The target is a bacterial protein of the DinB superfamily. Its binding site combines a helical surface with flanking loops rich in lysine and arginine.

Target sequence: MDNKKILNQFNKKANEWLVDLRMMDEEVIQIKPSETSWSISEVYDHVMRVARSYQIPNLQKSVTELAKRKKRKNKYGIAIFDLGYRKDVHIKMEKFPKPLVEAFTPAKRDKRDLVKDFLSFIKEVNELQDILEKSGKDHKQYHFMFGDINTREWFSLIELHIWLHDKQKAKIKRYIETKELCIEC

Starting design, a 92-residue minibinder: MKFKDVDVEKLNYEVEIDNDGNYFVFVEDEDESIGLFARYVNDKLAKLSLKNDDLGFKQETAESLSELDDEEREYAKKVIEIAEKKVEEAKQ

Backbone model:
Amino acid sequence: MDNKKILNQFNKKANEWLVDLRMMDEEVIQIKPSETSWSISEVYDHVMRVARSYQIPNLQKSVTELAKRKKRKNKYGIAIFDLGYRKDVHIKMEKFPKPLVEAFTPAKRDKRDLVKDFLSFIKEVNELQDILEKSGKDHKQYHFMFGDINTREWFSLIELHIWLHDKQKAKIKRYIETKELCIEC
Amino acid sequence: MKFKDVDVEKLNYEVEIDNDGNYFVFVEDEDESIGLFARYVNDKLAKLSLKNDDLGFKQETAESLSELDDEEREYAKKVIEIAEKKVEEAKQ
């Protein structure tokens, strides 16, 4: 999948998320299905935190001359980027390296700030297009799960990650809808 | 090393079964310098990727064996034959 196609798929899903966020009330986005589950607001915050703390910085580092290398992605990277593996995998964050767990852990966000920040996030991701045009297959950075992946593969993770969390978001919305229906009974 | 010169019997074969008919095959030499990776959906090859570090950064991906050149296809056929036997053993 080329960079333009990846960006278009990201924008499609991200704009759906933006519309959804604007349509939901403040109290609805803060509902947690359980004490250990994320709310809608936390899912949005998590997607942005992962991108900003890990994916974007490593994408940007990958295009430097010092980042050129022959090293390849590992089997998990091959499965995701080359073999089209899209299975939803529920890996607990506590098994990640501790600095990443801390960086990826979402916080509650009020709706107004979250809408502004998500708009900014969409723009930030779209601005990466120029960097991607400079990149080659040897432009790589190490990913703790996938090994040495190239700039295009780093970019595709931003798109993949929002699509994976789209399922989680839908599950939370179904929970909320079921609860609202029961209350009205 | 060219793909035609690979002793496919000496490669390391790993099978990861997702569910009935859906699985992955990961095949590499001990140095992880030459190999074949494949995804099967409903017992049919859906996608494969060839690895050969001696051919530079070339990474061939294909949705079928027919997309490969003659040397790559003969290598892939040999590897897949062995891998599919291991999948059948793993299902028992």
């Amino acid at each position: 999948m080329d960079n333009k196609k990846i960006l278009n798929q990201f924008n499609k899903k991200a704009n759906e998320w933006l519309v959804d966020l604007r349509m939901m009330d403040e109290e609805v986005i803060q509902i947690k299905p359980s004490e250990t589950s994320w709310s809608i607001s936390e899912v949005y915050d998590h997607v942005m935190r992962v991108a900003r703390s890990y994916q974007i910085p490593n994408l940007q580092k990958s295009v430097t001359e010092l980042a050129k290398r022959k090293k390849r992605k590992n089997k998990y990277g091959i499965a995701i980027f080359d073999l089209g593996y899209r299975k939803d995998v529920h890996i607990k964050m506590e098994k990640f390296p501790k600095p990443l767990v801390e960086a990826f852990t979402p916080a509650k966000r009020d709706k107004r700030d979250l809408v502004k920040d998500f708009l900014s996030f969409i723009k930030e991701v779209n601005e990466l297009q120029d960097i991607l045009e400079k990149s080659g297959k040897d432009h790589k950075q190490y990913h703790f799960m996938f090994g040495d992946i190239n700039t295009r593969e780093w970019f595709s993770l931003i798109e993949l990650h929002i699509w994976l969390h789209d399922k989680q978001k839908a599950k939370i919305k179904r929970y909320i809808e079921t609860k609202e229906l029961c209350i009205e009974c | 090393m060219k793909f035609k010169d690979v002793d496919v019997e000496k490669l390391n074969y790993e099978v990861e079964i997702d569910n009935d008919g859906n699985y992955f095959v990961f095949v590499e030499d001990e140095d992880e310098s030459i190999g074949l990776f494949a995804r099967y959906v409903n017992d049919k090859l859906a996608k494969l990727s060839l690895k050969n570090d001696d051919l530079g950064f070339k990474q061939e991906t294909a949705e079928s064996l027919s997309e490969l050149d003659d040397e790559e296809r003969e290598y892939a056929k040999k590897v897949i034959e062995i891998a599919e036997k291991k999948v059948e053993e793993a299902k028992q």

On the target, Ile78, Ala79, Leu83 and Tyr85 form a largely nonpolar patch beside Asp82, flanked by the basic Arg72, Lys75 and Lys87. The binder faces this site with its β-strands. Below, residues numbered 70 or higher belong to the target, and the rest to the binder. All structures and binding effects described here are computed, and none is measured.

## Mutant 1

With Arg39→Trp and Leu48→Trp installed, the binder is predicted to be inferior to the starting design. Binder Arg39, on strand 3, originally lies against target Leu83 and hydrogen-bonds to its backbone, while Leu48, on strand 4, only grazes it. The mutant cannot be placed reliably, so a lost bond and excess bulk are only possible causes.

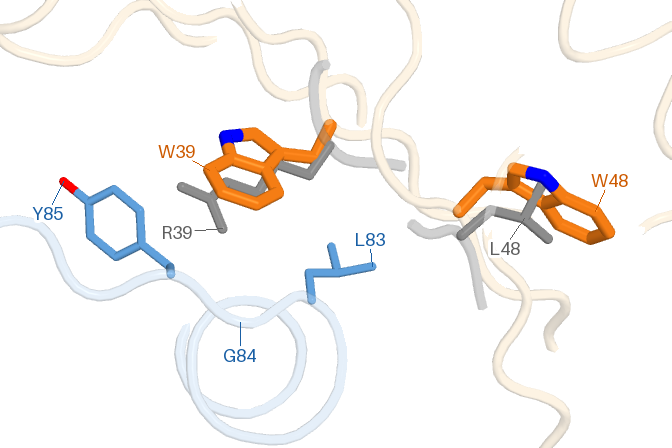
Arg39→Trp and Leu48→Trp laid onto the earlier pose near target Leu83, Gly84 and Tyr85, with old side chains gray, new ones orange and target residues blue. Each close-up shows one of several predicted models, with close polar atoms joined by dashes; the text goes by what most predictions agree on, which may be fewer bonds.

## Mutant 2

There is reason to expect that Phe26→Gln with Phe37→Val makes binding far weaker. In the starting design, these rings on strands 2 and 3 rest on target Lys75 and Ile78, respectively. No dependable pose emerges, but removing both together may sacrifice too much nonpolar surface.

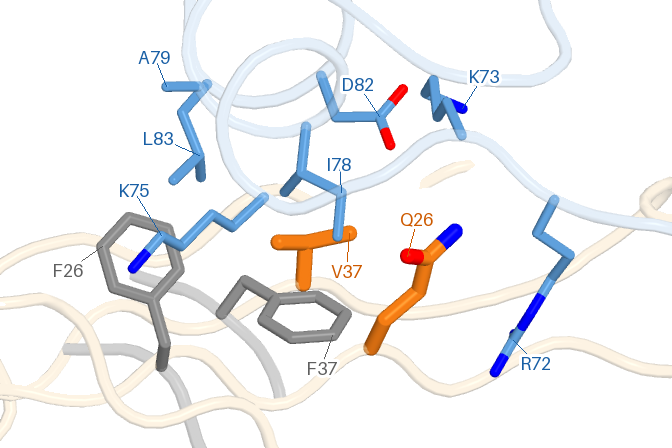
Phe26→Gln and Phe37→Val near target Lys75, Ile78, Ala79 and Leu83.

## Mutant 3

Phe24→Trp with Ala38→Met greatly weakens the predicted interaction. Binder Phe24, on strand 2, sits against target Leu83 and Tyr85, while Ala38, on strand 3, hardly reaches Leu83. Both side chains grow, but the complex is too uncertain to show whether either causes crowding.

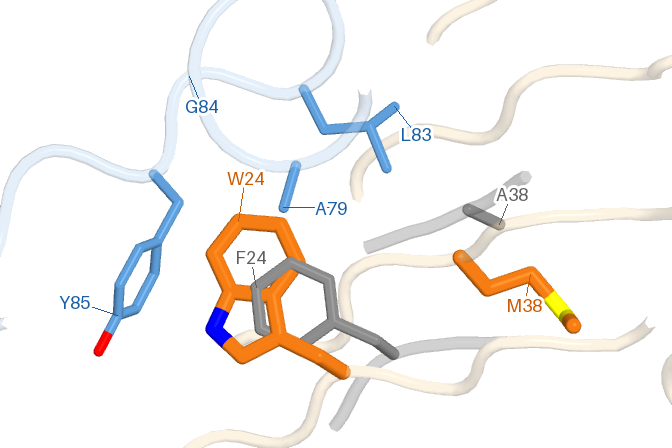
Phe24→Trp and Ala38→Met near target Ala79, Leu83 and Tyr85.

## Mutant 4

If we introduce Arg39→Asn and Leu48→Tyr, we expect looser binding. Asparagine may be too short to bond to the target Leu83 backbone, or an aromatic residue at position 48 may fit poorly, here as in mutant 1. The model gives no trustworthy pose to distinguish these explanations.

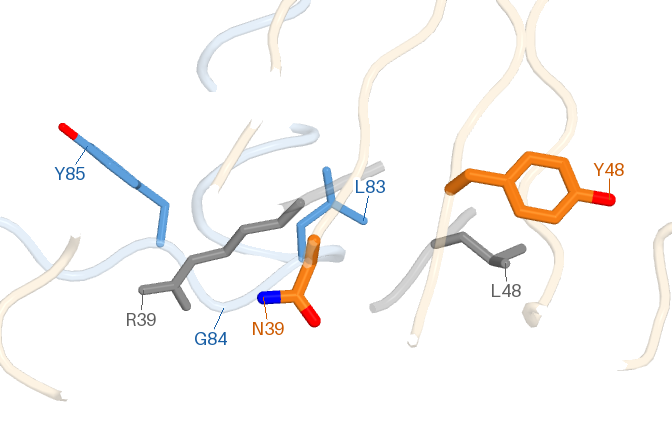
Arg39→Asn and Leu48→Tyr near target Leu83, Gly84 and Tyr85.

## Mutant 5

Carrying Phe24→Tyr and Lys47→Leu, the design is modelled as an inferior binder. Tyrosine adds a hydroxyl to the ring that meets target Leu83 and Tyr85, and leucine removes a strand 4 charge at the fringe of target Asp82. Burying the hydroxyl could be costly, although the new contacts are unresolved.

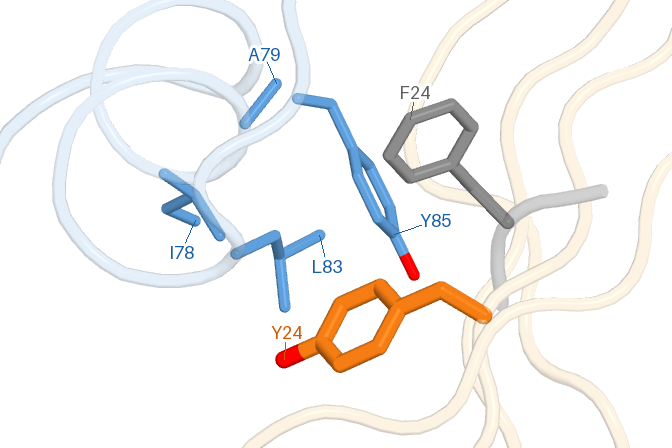
Phe24→Tyr near target Ile78, Ala79, Leu83 and Tyr85.

## Mutant 6

There is reason to expect that Phe24→Trp with Lys51→Phe makes binding far stronger, and this mutant replaces the start as the running best. On strand 4, Lys51 has no stable partner, whereas Phe51 lies against target Arg72 and Ile78. Trp24 keeps target Leu83 and Tyr85 and adds Gly84. Elsewhere, binder Glu32 and Lys47 gain hydrogen bonds with Arg72 and Asp82, respectively, and Phe57 meets Lys71.

Because Trp24 also occurs in mutant 3, Phe51 is the likelier contributor, though it is not tested alone. Its ring can cover nonpolar surface without bringing positive charge near Arg72.

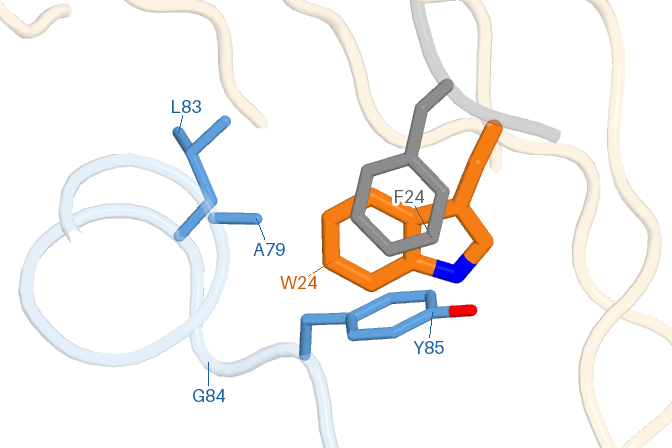
Phe24→Trp near target Leu83, Gly84 and Tyr85.

## Mutant 7

Ser49→Tyr with Phe51→Glu sharply weakens the computed interaction relative to the new running best. Binder Ser49, on strand 4, previously contacts target Leu83, where tyrosine may be too large. Glutamate could complement target Arg72 but is a poor replacement for a ring on Ile78. Both readings are tentative, since the binder's placement is uncertain.

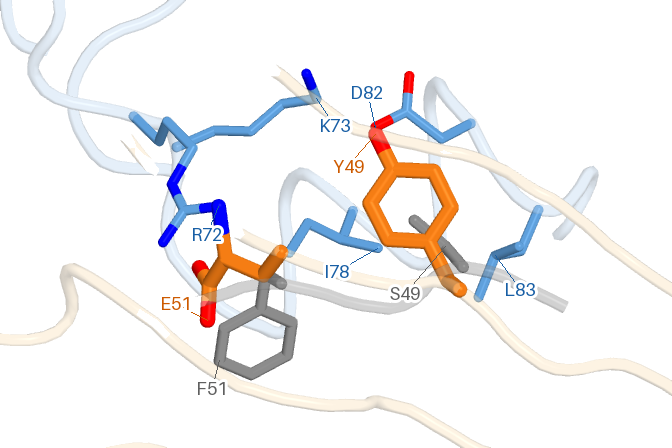
Ser49→Tyr and Phe51→Glu near target Arg72, Ile78 and Leu83.

## Mutant 8

If we introduce Glu16→Ile and Arg39→Glu, the prediction is much looser binding. Binder Glu16, on strand 1, hydrogen-bonds to target Tyr85 and forms a salt bridge with Lys87. Isoleucine can do neither, and a glutamate side chain cannot donate arginine's bond to the Leu83 backbone. These losses are inferred from chemistry, as no reliable complex emerges.

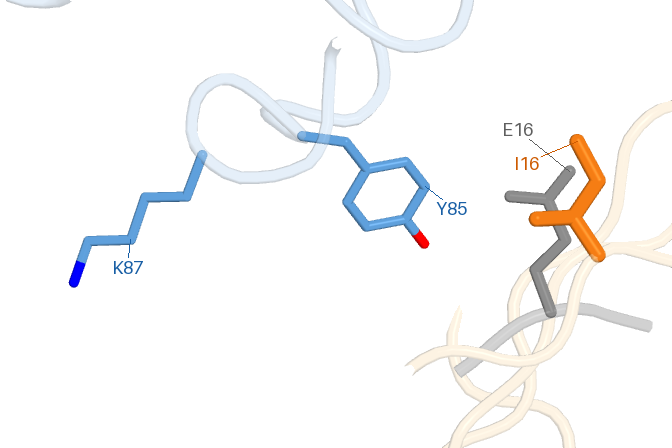
Glu16→Ile near target Tyr85 and Lys87.

## Mutant 9

With Phe26→Lys and Phe51→Ile installed, the binder is expected to be inferior. Phe26 rests on target Lys75 and Tyr85, whereas Lys26 finds no lasting partner. Ile51 keeps target Arg72 but loses Ile78, suggesting that shape matters there as well as hydrophobicity. The salt bridge to Lys75 also shifts from binder Glu14 to Glu32.

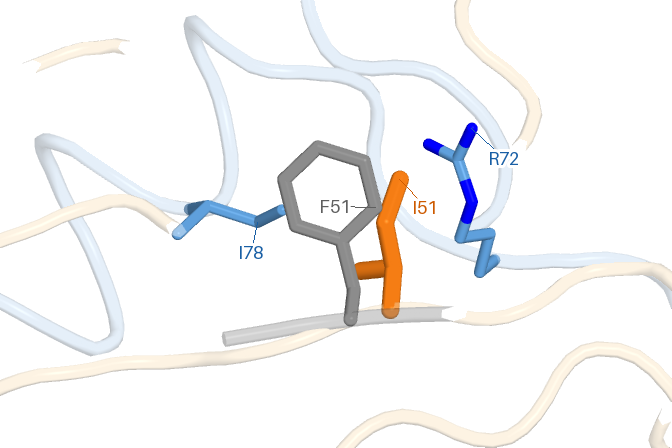
Phe51→Ile near target Arg72 and Ile78.

## Mutant 10

Glu14→His with Arg39→Lys is expected to make binding neither stronger nor weaker, and the running best stands. Position 14, on strand 1, loses its salt bridge to target Lys75, and position 39 loses its bond to the Leu83 backbone. Binder Phe26 also leaves Lys75, but Glu32 now pairs with that lysine, which may compensate.

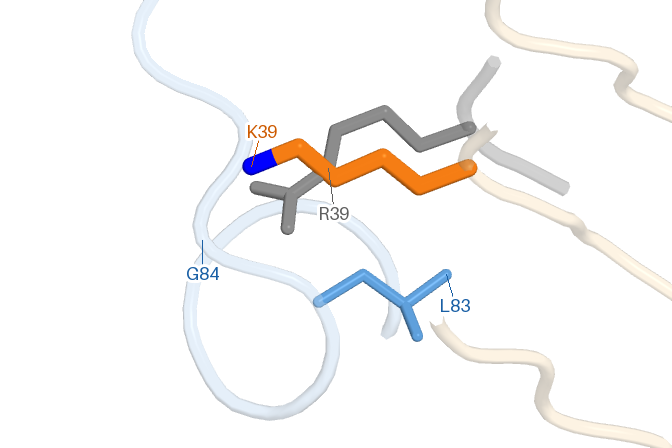
Arg39→Lys near target Leu83 and Gly84.

## Mutant 11

Glu28→Gln with Phe57→Ile leaves the predicted interaction essentially unchanged, and neither substitution is kept. Gln28, on strand 2, gives up a salt bridge to target Lys75. In a binder loop, position 57 shifts from target Lys70 and Lys71 to Lys71 and Arg72. Both positions appear to allow some variation.

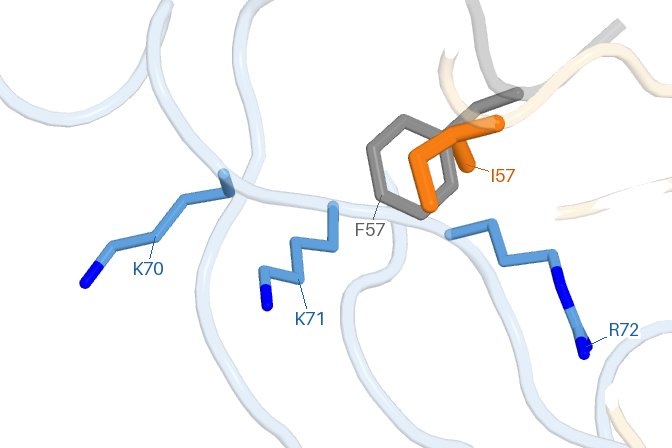
Phe57→Ile near target Lys70, Lys71 and Arg72.

## Mutant 12

If we introduce Glu16→Asp and Gln59→Asp, we expect looser binding. Asp16 preserves the bonds to target Tyr85 and Lys87. On strand 5, however, Asp59 loses glutamine's packing against target Ile78 and its hydrogen bond to Asp82. Placing an acid near another acid is the more plausible cause, although contacts around Arg72 and Lys75 also rearrange.

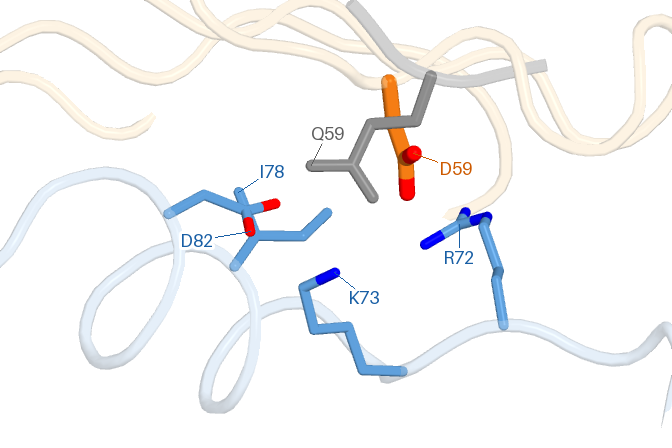
Gln59→Asp near target Arg72, Lys73, Ile78 and Asp82.

## Mutant 13

With Asn19→Tyr and Phe51→Lys in place, the binder is predicted to be inferior. Tyr19, in a loop, lies against target Lys87 and Asp88, which asparagine only brushes. Lys51 loses target Ile78 and puts a positive charge beside Arg72, while binder Glu32 and Phe57 lose their contacts with Arg72 and Lys71. Repulsion and lost packing probably outweigh anything tyrosine adds.

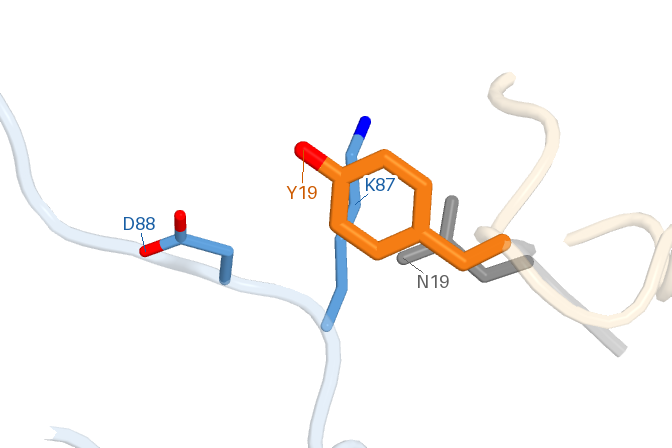
Asn19→Tyr near target Lys87 and Asp88.

## Mutant 14

There is reason to expect that Phe51→Val with Asp53→Arg makes binding far weaker. In the running best, target Arg72 meets both the Phe51 ring and the loop residue Asp53, its salt-bridge partner. Shrinking one and reversing the charge of the other plausibly undoes this arrangement, though the mutant's pose is undetermined.

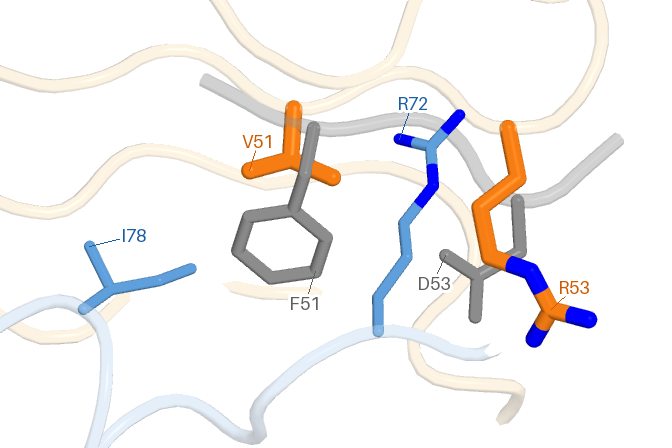
Phe51→Val and Asp53→Arg near target Arg72 and Ile78.

## Mutant 15

Trp24→Phe with Arg39→Ser strengthens the modelled interaction, and both substitutions are carried forward. Phe24 keeps target Leu83 and Tyr85 but releases Gly84, and Ser39 gives up the bond to the Leu83 backbone. Binder Lys47 and Ser49 also lose contacts, while Asn19 gains a hydrogen bond to the target Arg86 backbone and rests on Lys87. The local losses do not explain the gain, but smaller side chains may let the binder settle toward that loop.

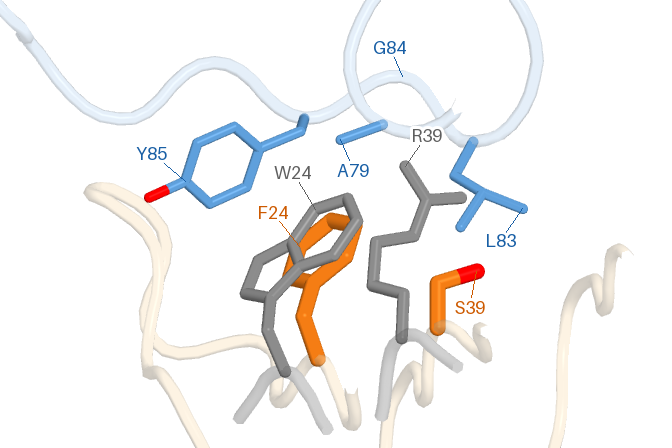
Trp24→Phe and Arg39→Ser near target Leu83, Gly84 and Tyr85.

## Mutant 16

If we introduce Glu16→Asp and Phe37→Val, the prediction is tighter binding, making this the running best. Asp16 retains the hydrogen bond to target Tyr85 and adds packing and a salt bridge with Lys87. Val37 keeps target Lys75 and Ile78 and also reaches Ala79 and Leu83. The binder's Ile17 backbone now bonds to Lys87, and Phe26 meets Tyr76, suggesting a closer fit.

Each substitution also occurs in a losing mutant (2 or 12), so its effect probably depends on its partner and background.

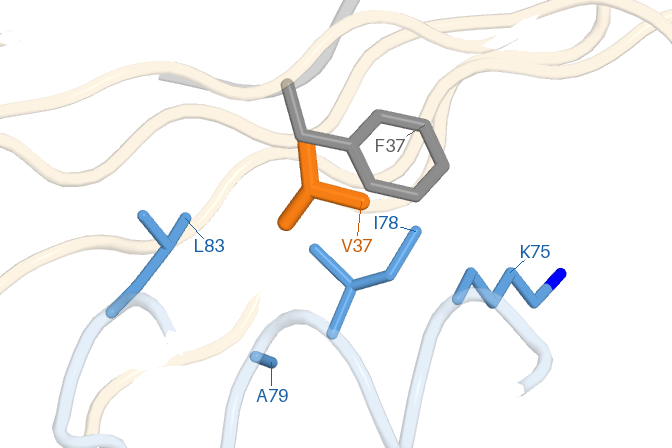
Phe37→Val near target Lys75, Ile78, Ala79 and Leu83.

## Mutant 17

With Ser39→Trp and Lys47→Leu installed, the binder is computed to be inferior. Position 39 still only skims target Leu83, and position 47 still lies against it. The contacts do not explain the decline.

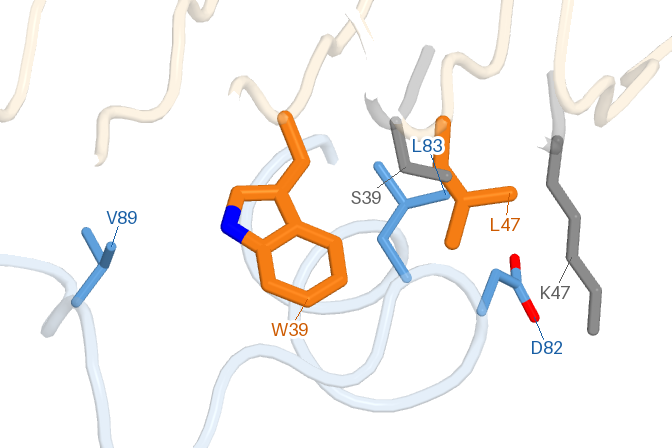
Ser39→Trp and Lys47→Leu near target Asp82, Leu83 and Val89.

## Mutant 18

There is reason to expect that Asp18→Ser with Phe24→Glu makes binding weaker. Ser18, on strand 1, trades contact with target Tyr85 for a hydrogen bond to Lys87, while binder Ile17 and Asn19 lose their backbone bonds to that loop. Glu24 keeps Tyr85 but loses Ala79 and Leu83, a nonpolar surface probably ill suited to a carboxylate.

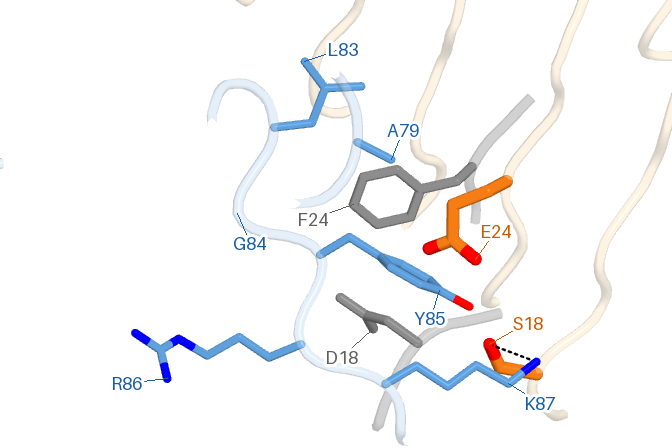
Asp18→Ser and Phe24→Glu near target Ala79, Leu83, Tyr85 and Lys87.

## The best design and the target's preferences

Mutant 16 ranks highest and is predicted to bind far better than the start, from which it differs by Glu16→Asp, Phe37→Val, Arg39→Ser and Lys51→Phe.

Final sequence: MKFKDVDVEKLNYEVDIDNDGNYFVFVEDEDESIGLVASYVNDKLAKLSLFNDDLGFKQETAESLSELDDEEREYAKKVIEIAEKKVEEAKQ

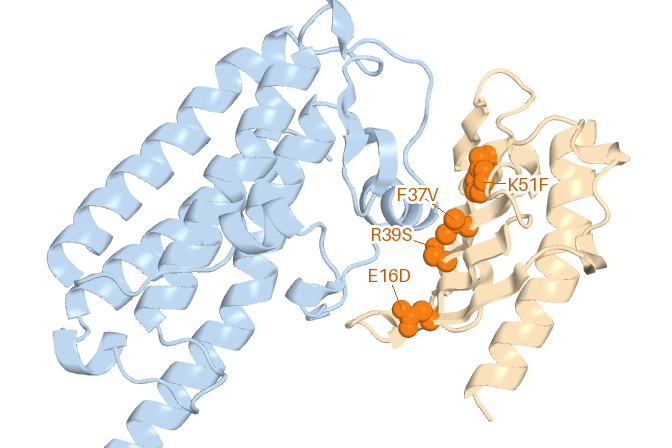
The final complex, with the target pale blue, the binder pale orange and side chains that differ from the start as orange spheres.

Because substitutions come in pairs, preferences at single positions are inferences. The predictions favor a nonpolar core on the binder: Phe51 against target Arg72 and Ile78, Phe24 against Ala79, Leu83 and Tyr85, and Phe26 with Val37 along the helix. Larger is not always better, since the best design has valine at 37 and serine at 39.

Around this core, they favor complementary polar groups: Asp16 for target Tyr85 and Lys87, Asp53 for Arg72, and neutral Gln59 for Asp82, with Ile17 and Asn19 bonding to the loop around Lys87. Individual salt bridges from binder positions 14 and 28 to Lys75 appear dispensable.

The predictions argue against charged residues at binder positions 24, 26 and 51, aliphatic replacements for Phe51, aromatic bulk at 39, 48 and 49, and like charges facing target Arg72 or Asp82.